Side-chain replacements in a minibinder against a Gemella GrdX family protein

The binder covers a surface of the Gemella GrdX family protein formed by a helix near its C-terminus, the loop leading into that helix, and a second loop from the middle of the chain. The binder is a helical miniprotein of 73 residues, and it meets this surface with its third and fourth helices and their adjoining loops.

Target sequence: MKLITNNPRFSKEKFKDIEVEYHDIDYLEVLKKVRDYVHENWEVVTHPLYGSVKPNETIYRSVVIKESTDLDVASINLISEAVGTFEKFRKNKEVPHWTDRVKDDFSVIDHDLLSNAIKRIL

Starting binder: HLSFEEIAEIFLELFSMDEESFDKILEEIAPNLYKDYIKSIYYLVKENPLSKKIKKRAAILAARIYIEGLENQ

Backbone model:
Amino acid sequence: MKLITNNPRFSKEKFKDIEVEYHDIDYLEVLKKVRDYVHENWEVVTHPLYGSVKPNETIYRSVVIKESTDLDVASINLISEAVGTFEKFRKNKEVPHWTDRVKDDFSVIDHDLLSNAIKRIL
Amino acid sequence: HLSFEEIAEIFLELFSMDEESFDKILEEIAPNLYKDYIKSIYYLVKENPLSKKIKKRAAILAARIYIEGLENQ
């Protein structure tokens, strides 16, 4: 399995049976990378928009994926909907110019949400 | 005059309340600017299995957003 993330709190972290793929990229580019993997016969394990924080509020996105033998139609639909939802929110409202302290708080919460999701998977 | 720490403790207490009680108090105390972002953090806390440590971090986040809303309004 892989964790695709732009959250730097994961960049040096190692999990058993999960490879961390960290990129210093924006939220949308994380979703696009997940979409590319899904089209290469990967499936989403966590919902691409997991967590209740809206795409126009947080800058961080982390998604767990796993290899599949076939194209997973459910994952195609989930990631396509996630991209559409992101574009809808960003079209209507820009992310506030958060201070570094606010951004750090968002990164801590994202890290906890996905670390706990990973523990439940494994 | 409340300190940052006192504001964060208030938000931690507010996150323990039901939605109706939270909404009433939030409408009374929060600036119009960023109010919806604070409300989104409430749902984050209620809808996810967060540890006590991370619930405190969410309260700190809400307090920072609240203060930035007051300063920019």

All structures here are models, and whether a replacement helps, harms or leaves binding alone is decided by computation, not measurement. Each design is made from the best one so far, called the parent sequence, and is compared with it. Replacements are always in the binder.

With E47N and I65Y in place, predicted binding is far weaker than for the parent sequence. In the parent, E47 on binder helix 3 hydrogen-bonds to target S52, and I65 on helix 4 rests against target W98. The variant has no reliable bound model, so its contacts are unknown. Tyrosine may be too bulky beside W98, or the shorter asparagine may miss S52; the pair does not separate these possibilities.

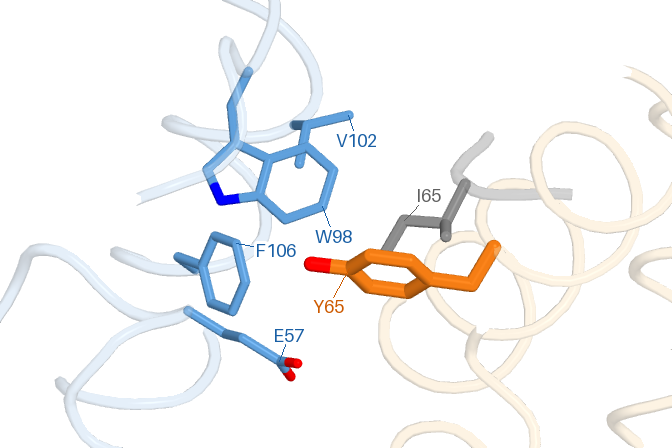
I65Y near target E57, W98, V102 and F106, with the old side chain gray, the new one orange and target residues blue. Each close-up shows one of several predicted models, with close polar atoms joined by dashes; only those that persist from model to model count as bonds in the text.

Engineered into the parent sequence, I41V and L61R greatly loosen predicted binding. I41 on helix 3 only grazes target E57, whereas L61 on helix 4 lies against target V102, D105 and F106. The model cannot place this variant with confidence. A charged arginine on that largely nonpolar patch is the likelier culprit, though it is not tested alone.

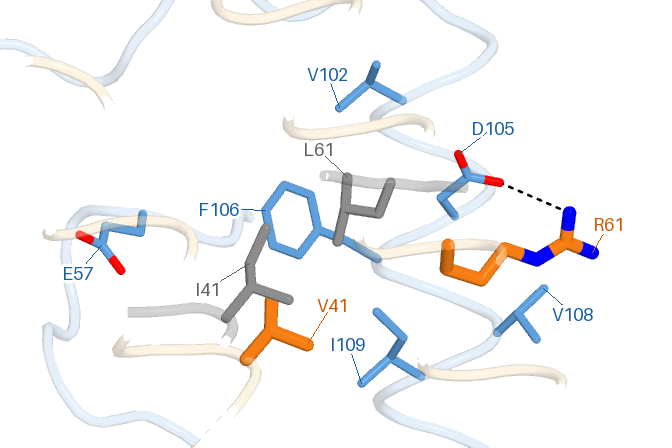
L61R and I41V near target E57, V102, D105, F106 and I109.

N48W with L61R probably impairs binding severely. N48, in the binder loop between helices 3 and 4, normally contacts target L113, and again no dependable complex emerges. The recurrence of L61R adds to the suspicion against it, but the large tryptophan could be a problem of its own.

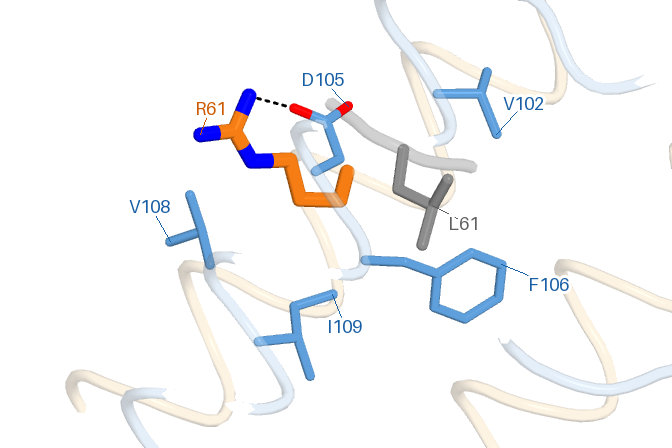
L61R near target V102, D105, F106, V108 and I109.

In a word, the prediction for Y34Q with L61F is worse, and by a wide margin. Y34, in the loop before binder helix 3, lays its ring against target P96 and W98. Glutamine gives up that ring, while phenylalanine keeps position 61 nonpolar but makes it larger and stiffer. Without a trustworthy pose, either could be responsible.

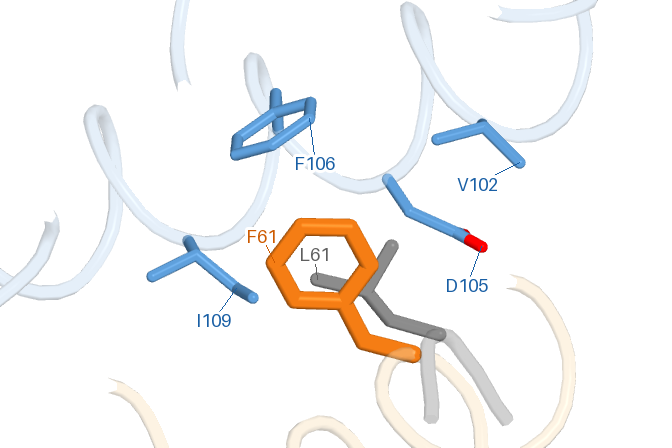
L61F near target V102, D105, F106 and I109.

With I54N in place, the binder is predicted to underperform the parent sequence. I54, early in helix 4, packs against target I109 and D112. Asparagine adds a hydrogen bond to D112 but leaves I109, and binder R57 loses its salt bridge to target D104. The new bond apparently does not repay those losses.

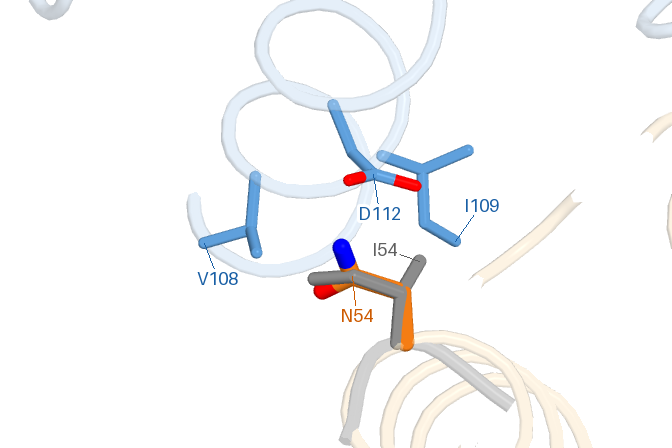
I54N near target V108, I109 and D112.

The short version for N48H with I54T: likely better binding. Where N48 touches only target L113, the histidine ring also reaches Y50 and G51 in the target's middle loop. T54 hydrogen-bonds to target D112, as asparagine does, yet keeps the contact with I109, plausibly because threonine is branched like isoleucine and retains a methyl group. The backbone of binder P49 also gains a hydrogen bond to target N116. The credit cannot be divided between the replacements, and both pass into the new parent sequence.

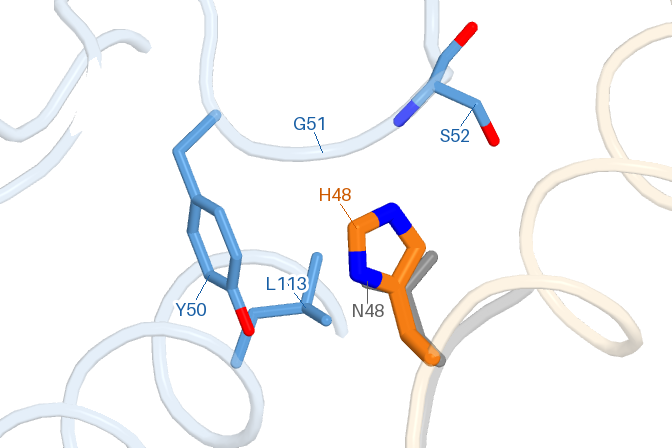
N48H near target Y50, G51, S52 and L113.

With L44I in place, computed binding is about the same as for the parent sequence. L44 on helix 3 contacts target G51, V53, I109 and L113, and isoleucine keeps only L113. Elsewhere, binder S40 meets target V53, while binder L50 and S51 pick up packing and a hydrogen bond, respectively, with target D112. These gains may offset the loss. The parent keeps its leucine.

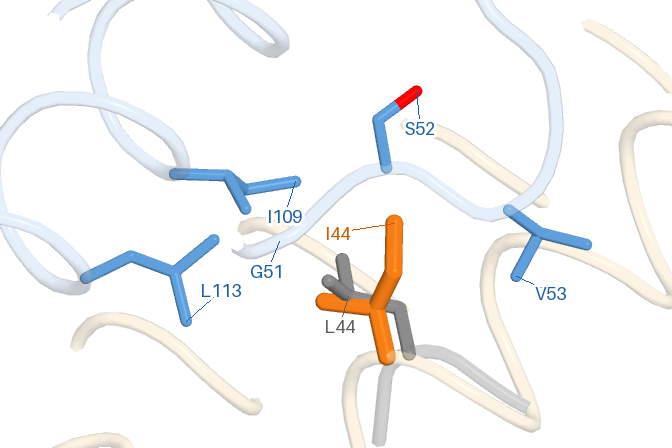
L44I near target G51, S52, V53, I109 and L113.

Introducing D36S and P49L loosens binding in the model. D36 on helix 3 merely brushes target E57 and K93, and serine brushes only E57. L49 makes no lasting contact, so the loop's backbone hydrogen bond to target N116 disappears. Binder L44 loses target I109 and L113, and T54 loses I109, although L61, I65 and E68 gain some packing. Proline may hold the loop in a useful shape, but D36S could also contribute. Neither is kept.

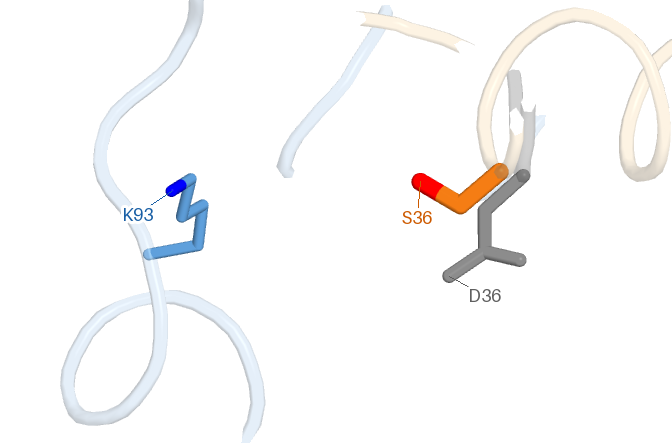
D36S near target K93.

Y37M probably makes no real difference to binding. Y37 on helix 3 lies across target E57, K93, P96 and W98, and methionine retains all but K93. Binder S40 gains a hydrogen bond to target K54, while binder R57 comes close to the similarly charged target R9. A long nonpolar side chain seems able to stand in for the ring here. With no gain, the tyrosine stays.

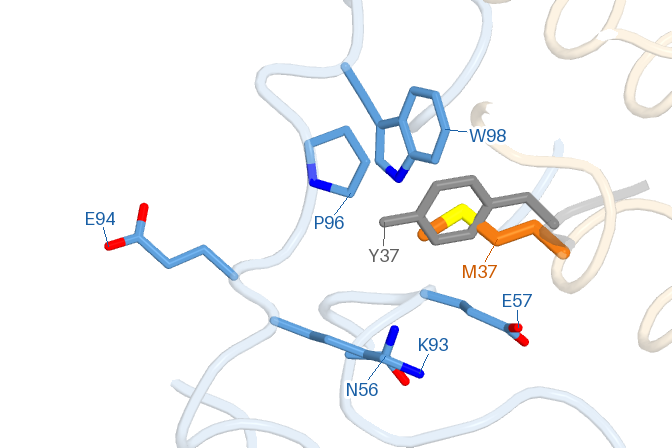
Y37M near target N56, E57, K93, E94, P96 and W98.

Summed up in a word, the predicted effect of D36N is worse. Asparagine keeps the faint contact with target E57 but not the one with K93, and binder L44 loses its packing on target L113. The replacement removes a negative charge near a lysine, but such marginal contacts at position 36 do not clearly explain the decline. The parent is unchanged.

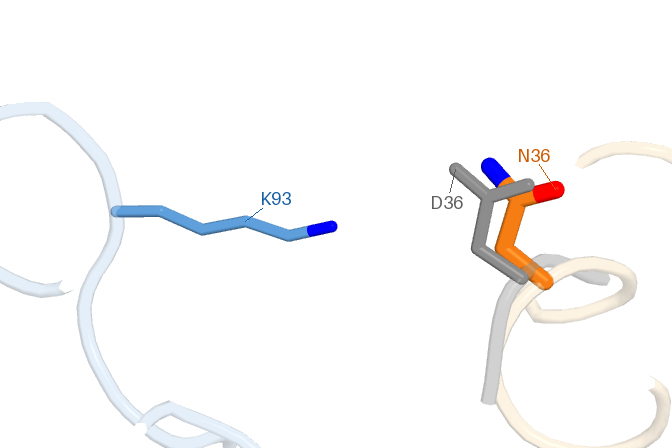
D36N near target K93.

With E68L in place, the binder is expected to outperform the parent sequence. E68, late in helix 4, hydrogen-bonds to target T99. Leucine trades that bond for packing against both T99 and W98. Covering the tryptophan is plausibly worth more than a polar bond that competes with water. In other shifts, binder S40 takes over the contact with target V53 from L44, and binder R57 approaches target R9. E68L joins the parent sequence.

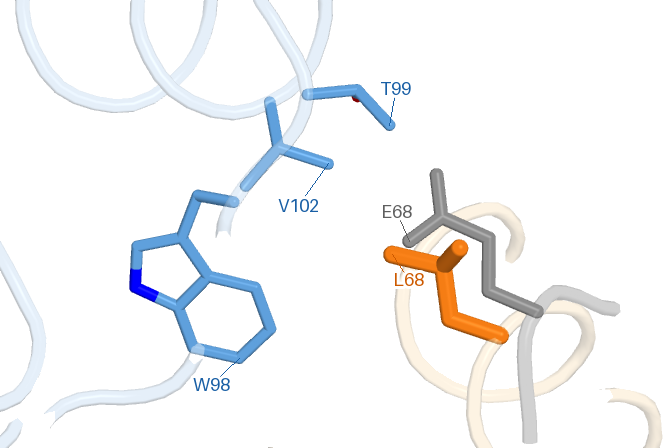
E68L near target W98, T99 and V102.

The short version for L12E with D36G: likely no change. Position 12, on binder helix 1, has no persistent target contact as either leucine or glutamate. D36 skims target K54, E57 and K93, and glycine skims only E57. Unless L12E compensates, the aspartate is dispensable, so lost charge is an unconvincing explanation for the D36N result. Neither replacement is adopted.

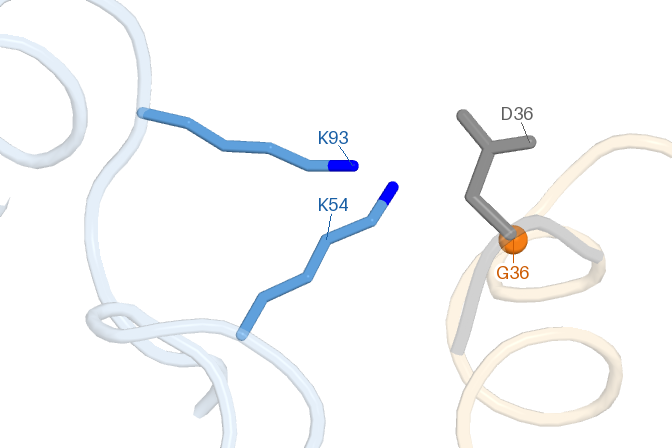
D36G near target K54 and K93.

With S51E and I65K in place, modelled binding is much weaker than for the parent sequence. The backbone of binder loop residue S51 hydrogen-bonds to target D112 in the parent, and I65 sits against target W98. No credible pose is found for the variant. Glutamate would bring a negative charge near D112, and lysine would put a positive one in a nonpolar contact; either might be costly.

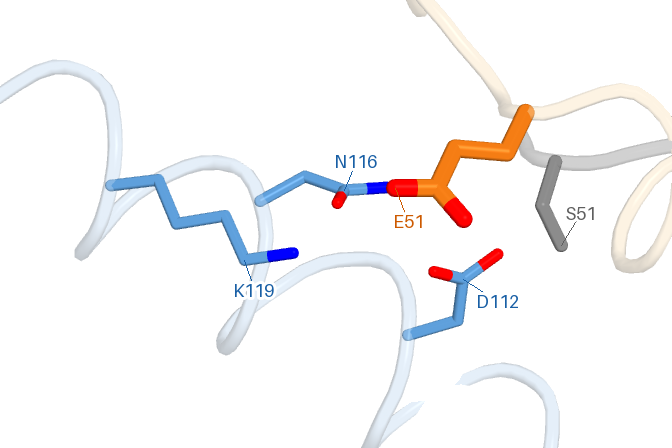
S51E near target D112, N116 and K119.

Built into the parent sequence, I65L loosens predicted binding. Leucine still contacts target W98 and adds V102, and binder Y34 gains a contact with W98, but binder L68 loses its own. The two isomers are equally large and similarly nonpolar, so shape seems to matter: isoleucine may let positions 65 and 68 share the tryptophan. I65 stays.

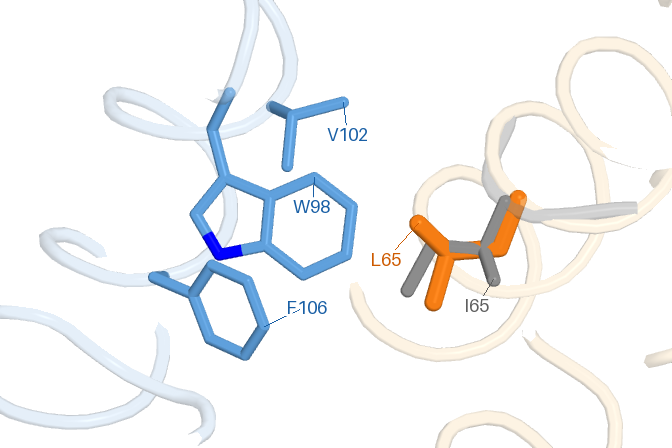
I65L near target W98, V102 and F106.

R57Y probably impairs binding a great deal. R57 on binder helix 4 forms salt bridges with target D104 and D105 and packs against D105 and V108. Tyrosine retains only V108, and the hydrogen bond from binder P49 to target N116 goes too. Removing the like charge near target R9 appears to be poor compensation for leaving the aspartates without this partner.

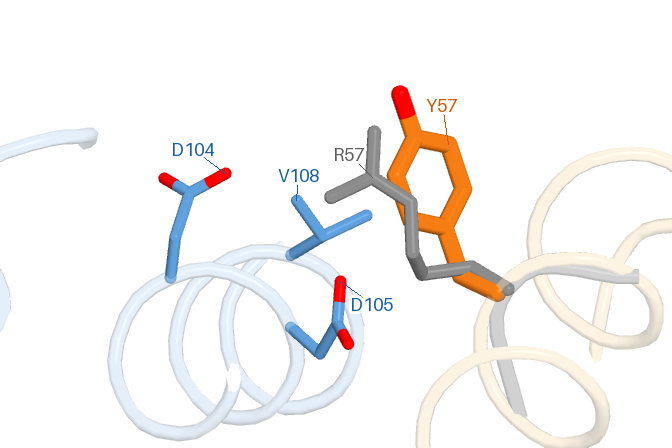
R57Y near target D104, D105 and V108.

For Y34K, the one-word forecast is worse, and heavily so. The binder's tyrosine rests on target P96, but lysine finds no stable contact and the binder adopts a different pose. A flat ring against proline may help set the binder's orientation in a way that a flexible, charged chain cannot.

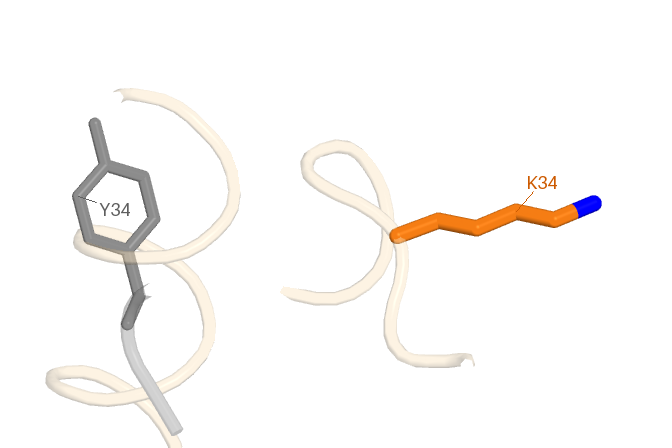
Y34K, with the old binder laid onto the new pose and no target residue close enough to be drawn.

With L44K and R57H in place, the binder is predicted to fall short of the parent sequence. K44 hydrogen-bonds to the backbone of target G51 but gives up leucine's packing on G51 and L113. H57 keeps target V108 and hydrogen-bonds to D105, without the salt bridges. Binder Y34, S40 and L50 gain contacts, while S40 loses target V53 and L68 loses target T99. The decline is milder than with R57Y, perhaps because histidine still engages D105, though L44K clouds the comparison. Neither is carried forward.

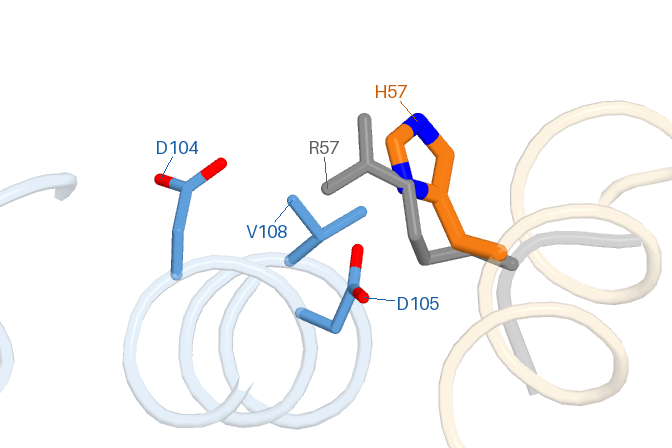
R57H near target D104, D105 and V108.

The short version for L50A with L61K: likely much worse binding. Binder loop residue L50 covers target L113, which alanine may be too short to reach, and lysine puts a charge where L61 meets target V102 and F106. The variant cannot be placed reliably. Every design that alters L61 fares very poorly in the predictions, but each also carries a second replacement.

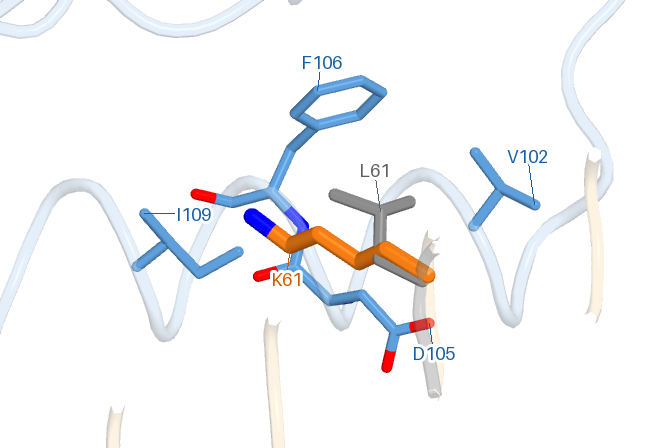
L61K near target V102, D105, F106 and I109, with the variant laid onto the earlier design's pose.

The best design carries N48H, I54T and E68L. Its predicted binding is far better than that of the starting binder, and its interface is modelled with confidence.

Final binder: HLSFEEIAEIFLELFSMDEESFDKILEEIAPNLYKDYIKSIYYLVKEHPLSKKTKKRAAILAARIYILGLENQ

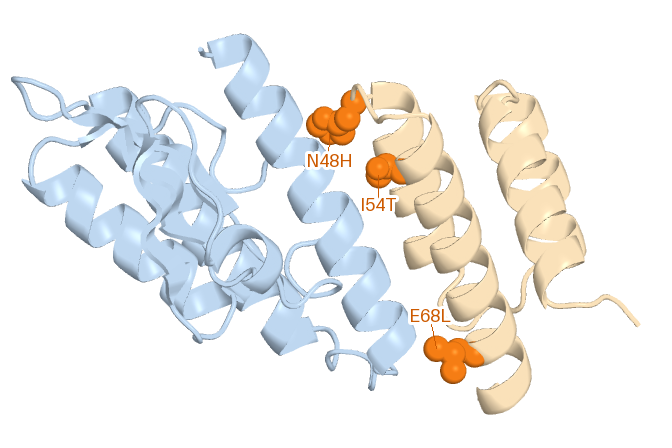
The whole final complex, with the target pale blue, the binder pale orange and the side chains that differ from the start as orange spheres.

The predictions favor a binder that covers the target's nonpolar patches and pairs with the aspartates beside them. Around target P96, W98 and T99, they favor tyrosine at binder position 34, tyrosine or methionine at 37, isoleucine at 65 and leucine at 68. Target V102 and F106 appear to suit leucine at 61, although that evidence comes only from paired replacements. Target D104 and D105 call for arginine at 57, with the untested binder R64 also bridging to D105.

Toward target I109, D112 and L113, the favored arrangement is threonine at binder position 54, which both packs and hydrogen-bonds, together with histidine at 48. It includes leucine or isoleucine at 44 and an otherwise unchanged P49, L50 and S51 loop, whose backbone bonds to target D112 and N116.

The predictions argue against lysine at binder position 34, asparagine at 36 or 54, tyrosine at 57 and even the conservative leucine at 65. More tentatively, they discourage charge or extra bulk at 61 and 65. A new hydrogen bond is not favored here when it costs nonpolar packing.